# Nanobody mutations against an archaeal AsnC/Lrp ligand binding domain

The target is an archaeal transcription regulator AsnC/Lrp ligand binding domain-containing protein.

Target sequence: MVIGVTMVNVAPGKEKDVYLAVKGKKGVREVYHVFGEFDFVVIIETSSLSELNKLVDEIRGIEGVTKTQTVIGAEI

Starting nanobody, numbered sequentially: QVQLVESGGGLVQAGGSLRLSCAASRRPFAPLIQAWFRQAPGKEREFVAKIDLLDGSTTYGDSVKGRFTISRDKGKNTVYLQMDSLKPEDTAVYYCAASDELGENRTEEDYDYWGQGTQVTVSS

A model of the two together, with the target as the first chain:
Amino acid sequence: MVIGVTMVNVAPGKEKDVYLAVKGKKGVREVYHVFGEFDFVVIIETSSLSELNKLVDEIRGIEGVTKTQTVIGAEI
Amino acid sequence: QVQLVESGGGLVQAGGSLRLSCAASRRPFAPLIQAWFRQAPGKEREFVAKIDLLDGSTTYGDSVKGRFTISRDKGKNTVYLQMDSLKPEDTAVYYCAASDELGENRTEEDYDYWGQGTQVTVSS
């Protein structure tokens, strides 16, 4: 299992649409609404790094996502 | 978990206005829904208003619609309740509440976090 943490910024007015779209994706374990410079922190868990990278690309492609930053954790 | 602190309560004459504030202080986590409830002596806690923090949409209880306005300041992590045209019947302890789940969010069981309450007294 591969763990990733993706921080997400969203265009004004797109927060709910992005939240719902991210929360519904396979491999998304948790979506936290946060205060500060990011809007969401997304906990990603996939079976491989290839699947994690695909999921990150899908999240980046959601309408309204303006920025993502991902940190990949060690396999556990 | 989110900590909520209400302020702005007090004594006001009928027809007057007050603005309540609810500050959310636990960082970095933010709720999805914030709301106001109120409880008059001897009565059950009543839903007053809620705001969806993701899209800004608002919902009001029937007894306050048109007189009360819920709003937010995203930069200060604060939700407000502007109360206009106050009546003696609005006298109550007002509670701020928050939820980490989207939904109807109109009953006290839908909320995970609560403030201590602030007294509003409307004299006739």

All structures and binding changes here are computed, not measured.

## CDR1 and the target's His33–Phe35 stretch

The first variant combines P31G and L32N. Pro31's backbone hydrogen-bonds to target His33, while Leu32 packs against target Tyr19 and His33. Predicted binding is diminished. Gly31 keeps the backbone bond, but Asn32 trades the packing for a hydrogen bond to Tyr19, and binder Leu54 leaves target Glu15. The polar contact may not repay the lost packing.

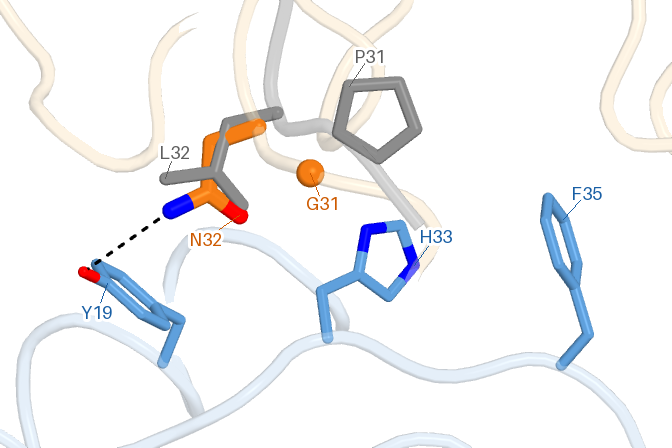
L32N and P31G beside target Tyr19, His33 and Phe35, with old side chains gray, new ones orange and target residues blue. Each close-up shows one of several predicted models, with close polar atoms joined by dashes; some don't hold up in repeat predictions, and the text doesn't count them.

Next, P31F replaces that same proline, and L54Q replaces a CDR2 leucine nestled among target Glu15, Lys16, Tyr19, His33 and Phe40. What these do to predicted binding is weaken it sharply. No reliable pose emerges. Phenylalanine may crowd the backbone contact, or polar glutamine may suit the leucine's site poorly.

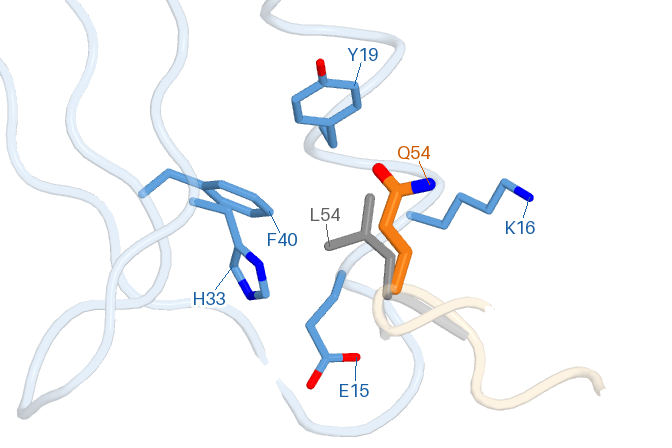
L54Q laid onto the earlier pose, with target Glu15, Lys16, Tyr19, His33 and Phe40.

P28W and P31G remove prolines whose backbones bond to target Phe35 and His33, respectively. Here's the takeaway: predicted binding improves, and this becomes the working design. Trp28 retains its bond and Gly31 adds one to His33's backbone, although binder Phe29 leaves target Tyr32 and binder Ala30 leaves Phe35. Unlike proline, glycine has a backbone NH to donate, which may help.

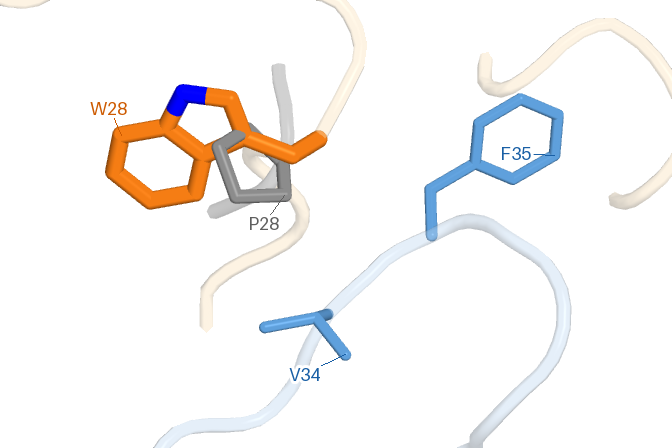
P28W beside target Val34 and Phe35.

The binder is then altered by A30M and R106E. Ala30 rests against target His33 and Val34, while Arg106 in CDR3 has no lasting contact. The modelled grip tightens, so both mutations carry forward. Met30 also reaches target Phe35, though Gly31 loses its bond to His33's backbone. Extra hydrophobic coverage is a plausible reason, but Glu106, also out of contact, could contribute indirectly.

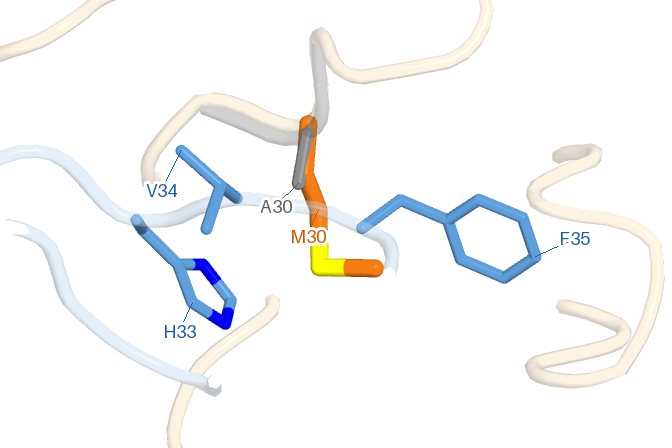
A30M with target His33, Val34 and Phe35.

W28G and M30A shrink Trp28, backbone-bonded to target Phe35, and Met30, which spans target His33, Val34 and Phe35. The model suggests that this greatly hinders recognition. Gly28 keeps its bond, and Ala30 gains one to His33's backbone but falls short of Phe35. Reduced packing and a floppier loop are likely costs.

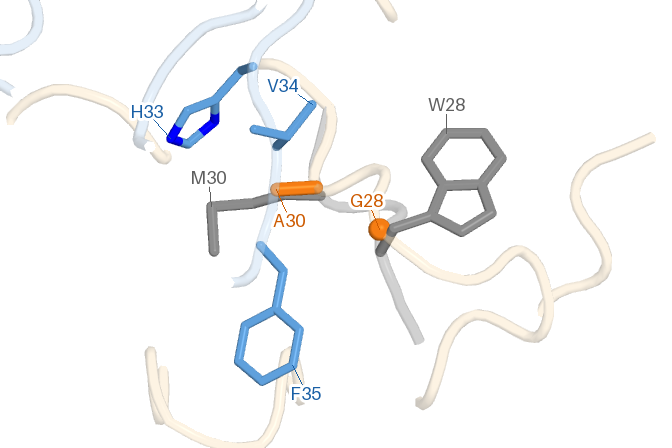
M30A and W28G with target His33, Val34 and Phe35.

## The flanks of CDR1 and neighboring loops

R27S and L53S replace Arg27, which lies against target Phe35, and Leu53, which only grazes target His33. The binding outlook is likely negative. Ser53 hydrogen-bonds to His33, but Ser27 hardly reaches Phe35, and binder Lys74 loses its salt bridge to target Glu15. These losses seem to outweigh the new bond.

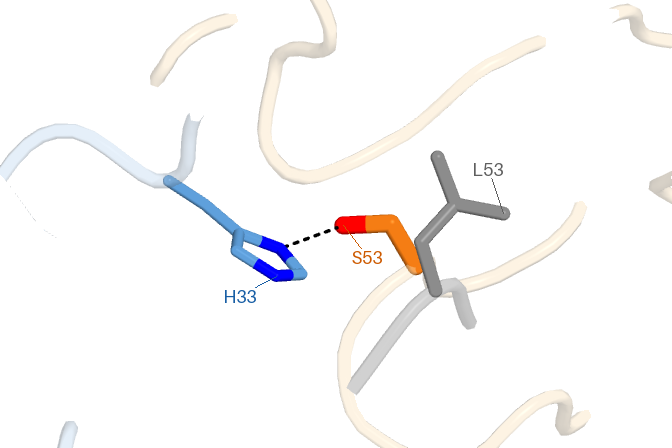
L53S beside target His33.

R27Y and W28M change both the arginine resting on target Phe35 and the tryptophan bonded to its backbone. This variant's predicted binding is diminished. Met28 preserves the bond and binder Met30 gains one to target His33, but Tyr27 finds no steady partner. Arginine's flexible chain may reach Phe35 more easily than a ring does.

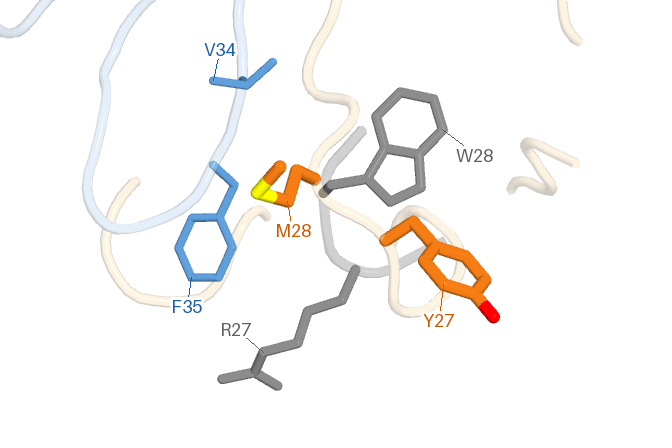
W28M and R27Y near target Val34 and Phe35.

G31S alters the glycine whose backbone bonds to target His33, and L102A trims a CDR3 leucine touching target Tyr19. Their computed effect is to weaken binding greatly. Ser31 still bonds to His33, but Ala102 loses Tyr19 and the pose shifts. Binder Leu4 and Ala24 now meet target Phe35, while Trp28 loses its bond and Met30 leaves His33 and Val34. Leu102 may help hold the orientation, or serine may displace CDR1.

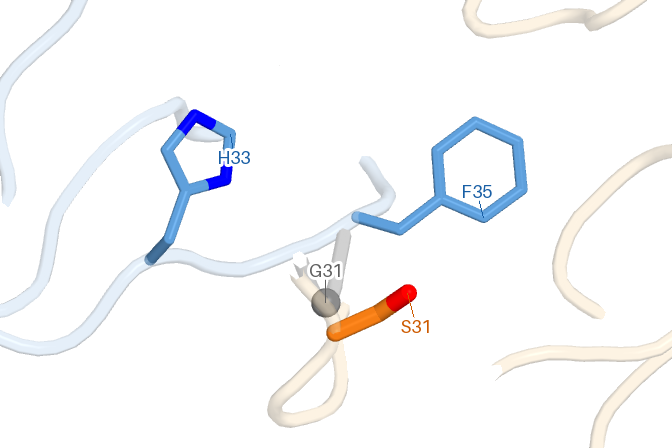
G31S with target His33 and Phe35, the old binder laid onto the new pose.

W28P restores proline where Trp28 bonds to target Phe35's backbone, and E101S changes a CDR3 residue with no stable contact. The takeaway is that predicted binding deteriorates. Pro28 keeps the bond, Ser101 stays out of contact, and binder Phe29 and Met30 even gain contacts. The contacts don't explain this result.

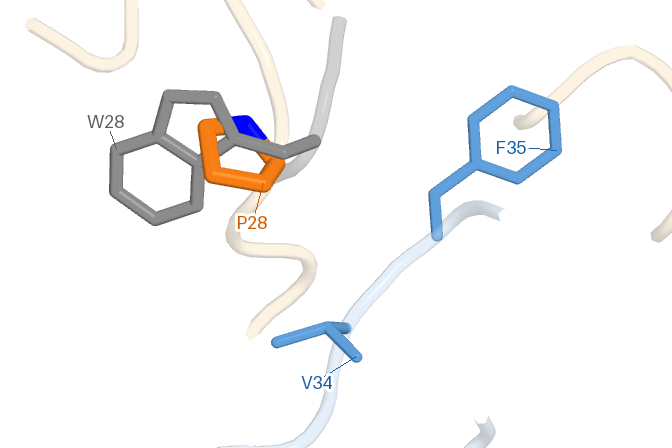
W28P beside target Val34 and Phe35.

## CDR2 and CDR1 around target Lys16, Tyr19 and His33

R27H replaces the arginine against target Phe35, and L54R the leucine among target Lys16, Tyr19, His33 and Phe40. The modelled grip loosens drastically, leaving no trustworthy pose. Arg54 would put positive charge in a partly aromatic site beside Lys16, a plausible problem, though His27 may share responsibility.

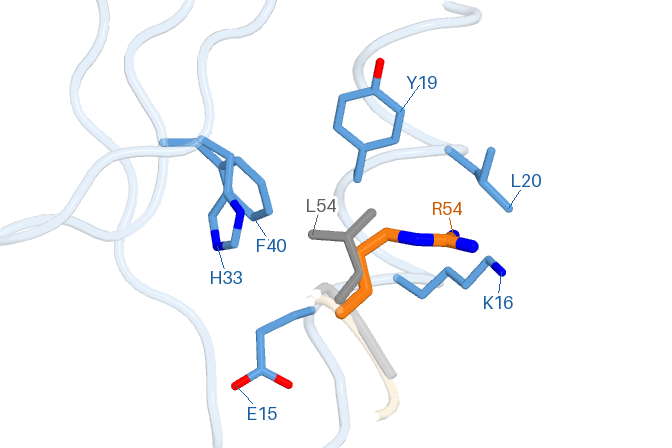
L54R laid onto the earlier pose, with target Glu15, Lys16, Tyr19, Leu20, His33 and Phe40.

G31H and L53F enlarge Gly31, backbone-bonded to target His33, and Leu53, which just brushes it. The model suggests that recognition is severely hindered. His31 makes no steady contact, and Phe53 gets no better hold. Binder Phe29 and Met30 gain contacts, but Leu32 leaves His33 and the Lys74 salt bridge breaks. A ring at 31 probably obstructs the backbone's approach.

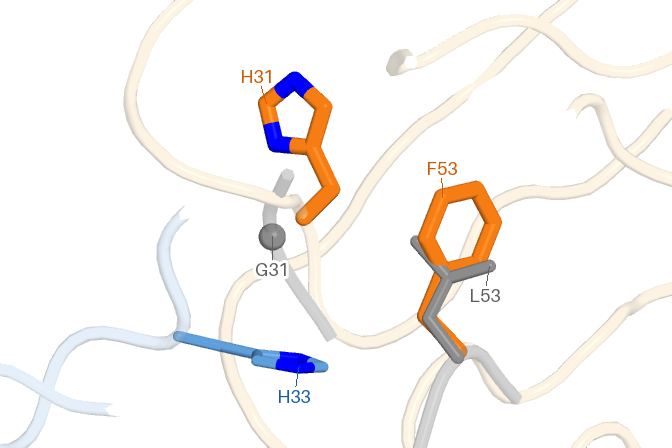
G31H and L53F near target His33.

W28P returns with M30G, changing the tryptophan bonded to target Phe35 and the methionine covering target His33 through Phe35. The binding outlook is likely very negative. Gly30 bonds to His33's backbone but offers no packing, and Pro28 loses its bond. Position 30's side chain may help seat the whole loop.

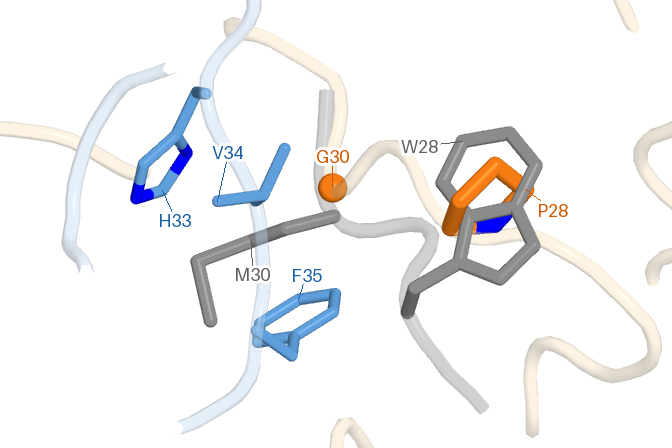
M30G and W28P with target His33, Val34 and Phe35.

D52N neutralizes an aspartate salt-bridged to target Lys16, and L53P replaces the leucine skimming target His33. Predicted binding is greatly diminished, and the model cannot place the nanobody with confidence. Asparagine cannot form the salt bridge, and proline may distort CDR2 next to Leu54; either could be responsible.

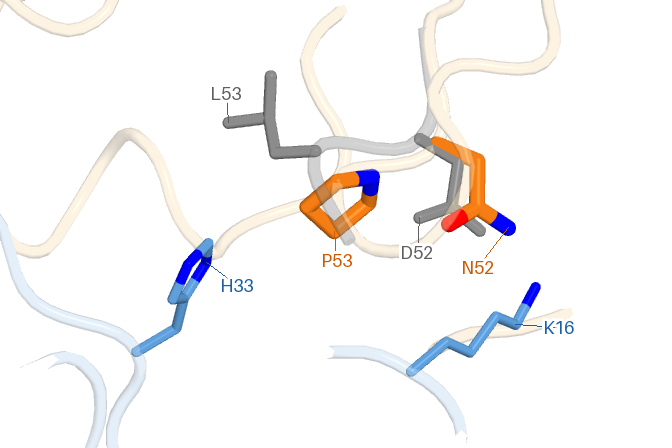
L53P and D52N laid onto the earlier pose, with target Lys16 and His33.

## The middle of CDR1

L32N is paired this time with N105L. Leu32 sits against target Tyr19 and His33, while Asn105 in CDR3 has no regular contact. The computed effect is to strengthen binding, and this becomes the working design. Asn32 both hydrogen-bonds to Tyr19 and packs against it, Gly31 regains its bond to His33's backbone, and Leu105 stays out of contact. In the first variant, Asn32 bonded without packing, so its value may depend on the surrounding loop, or Leu105 may help indirectly.

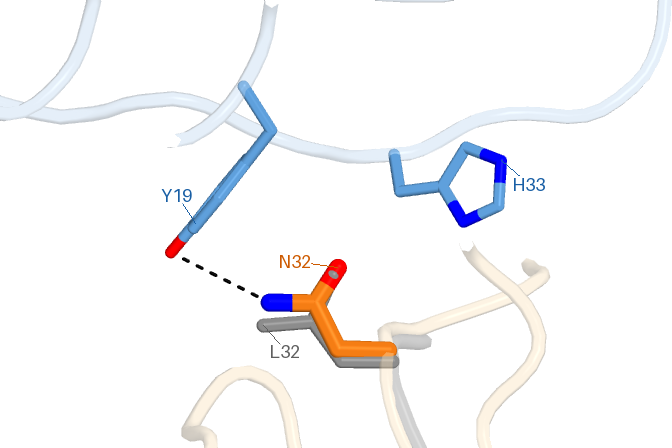
L32N with target Tyr19 and His33.

M30N and L53S put polar side chains in place of Met30, lying across target His33, Val34 and Phe35, and Leu53, at the edge of His33. Here predicted binding deteriorates badly, with no dependable pose. Ser53 allowed a pose earlier, so suspicion falls on asparagine, a poor match for this largely nonpolar patch.

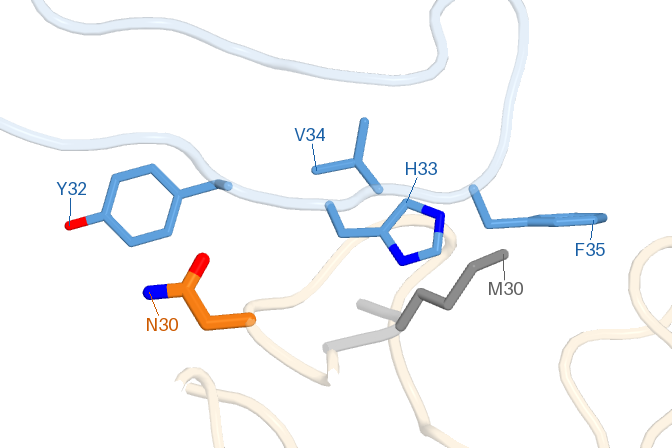
M30N laid onto the earlier pose, with target Tyr32, His33, Val34 and Phe35.

F29L and G31N alter Phe29, in faint contact with target Phe35, and Gly31, hydrogen-bonded to target His33. The modelled grip loosens greatly. Leu29 packs against target Tyr32 and Val34, and binder Leu102 reaches target Leu20, but Asn31 loses the His33 bonds and binder Leu54 leaves target Glu15. Added packing apparently cannot offset these losses.

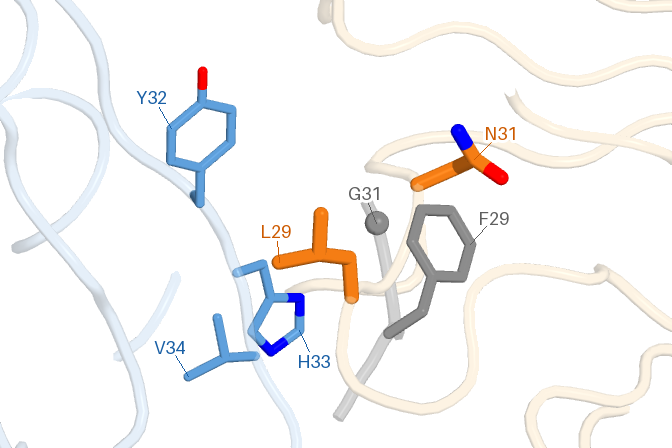
F29L and G31N with target Tyr32, His33 and Val34.

## What this target wants

The best design is the L32N/N105L variant, which also carries P28W, A30M, P31G and R106E. Its interface is confidently modelled, and its predicted binding is far better than the starting nanobody's.

Final sequence: QVQLVESGGGLVQAGGSLRLSCAASRRWFMGNIQAWFRQAPGKEREFVAKIDLLDGSTTYGDSVKGRFTISRDKGKNTVYLQMDSLKPEDTAVYYCAASDELGELETEEDYDYWGQGTQVTVSS

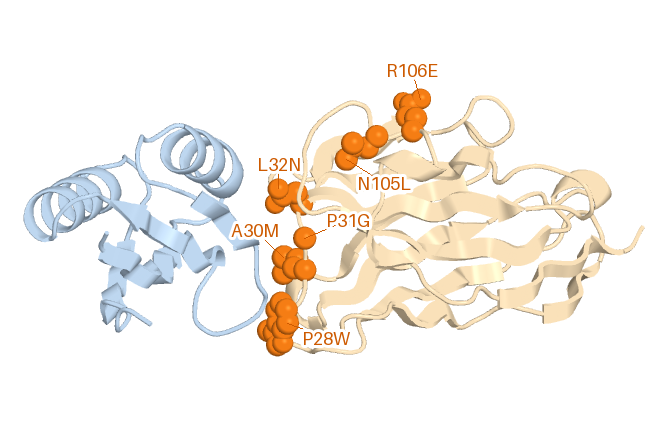
The final complex, with the target pale blue, the binder pale orange and side chains that differ from the start as orange spheres.

Since mutations came in pairs, individual preferences are inferences. The predictions favor a CDR1 backbone that hydrogen-bonds to target Phe35 and His33, with tryptophan at 28 and glycine at 31. They favor a long hydrophobic side chain at 30, covering target His33 through Phe35. Asparagine suits 32 when it both bonds to and packs against target Tyr19.

Elsewhere, they favor keeping binder Asp52 and Asp55 paired with target Lys16, Leu54 between the target's helix and its His33 and Phe40, and Leu102 against target Tyr19. Avoid small or polar residues at 30, bulk at 31, polar or positive residues at 54, and proline in a neutralized CDR2: the variants carrying them all have much weaker predicted binding.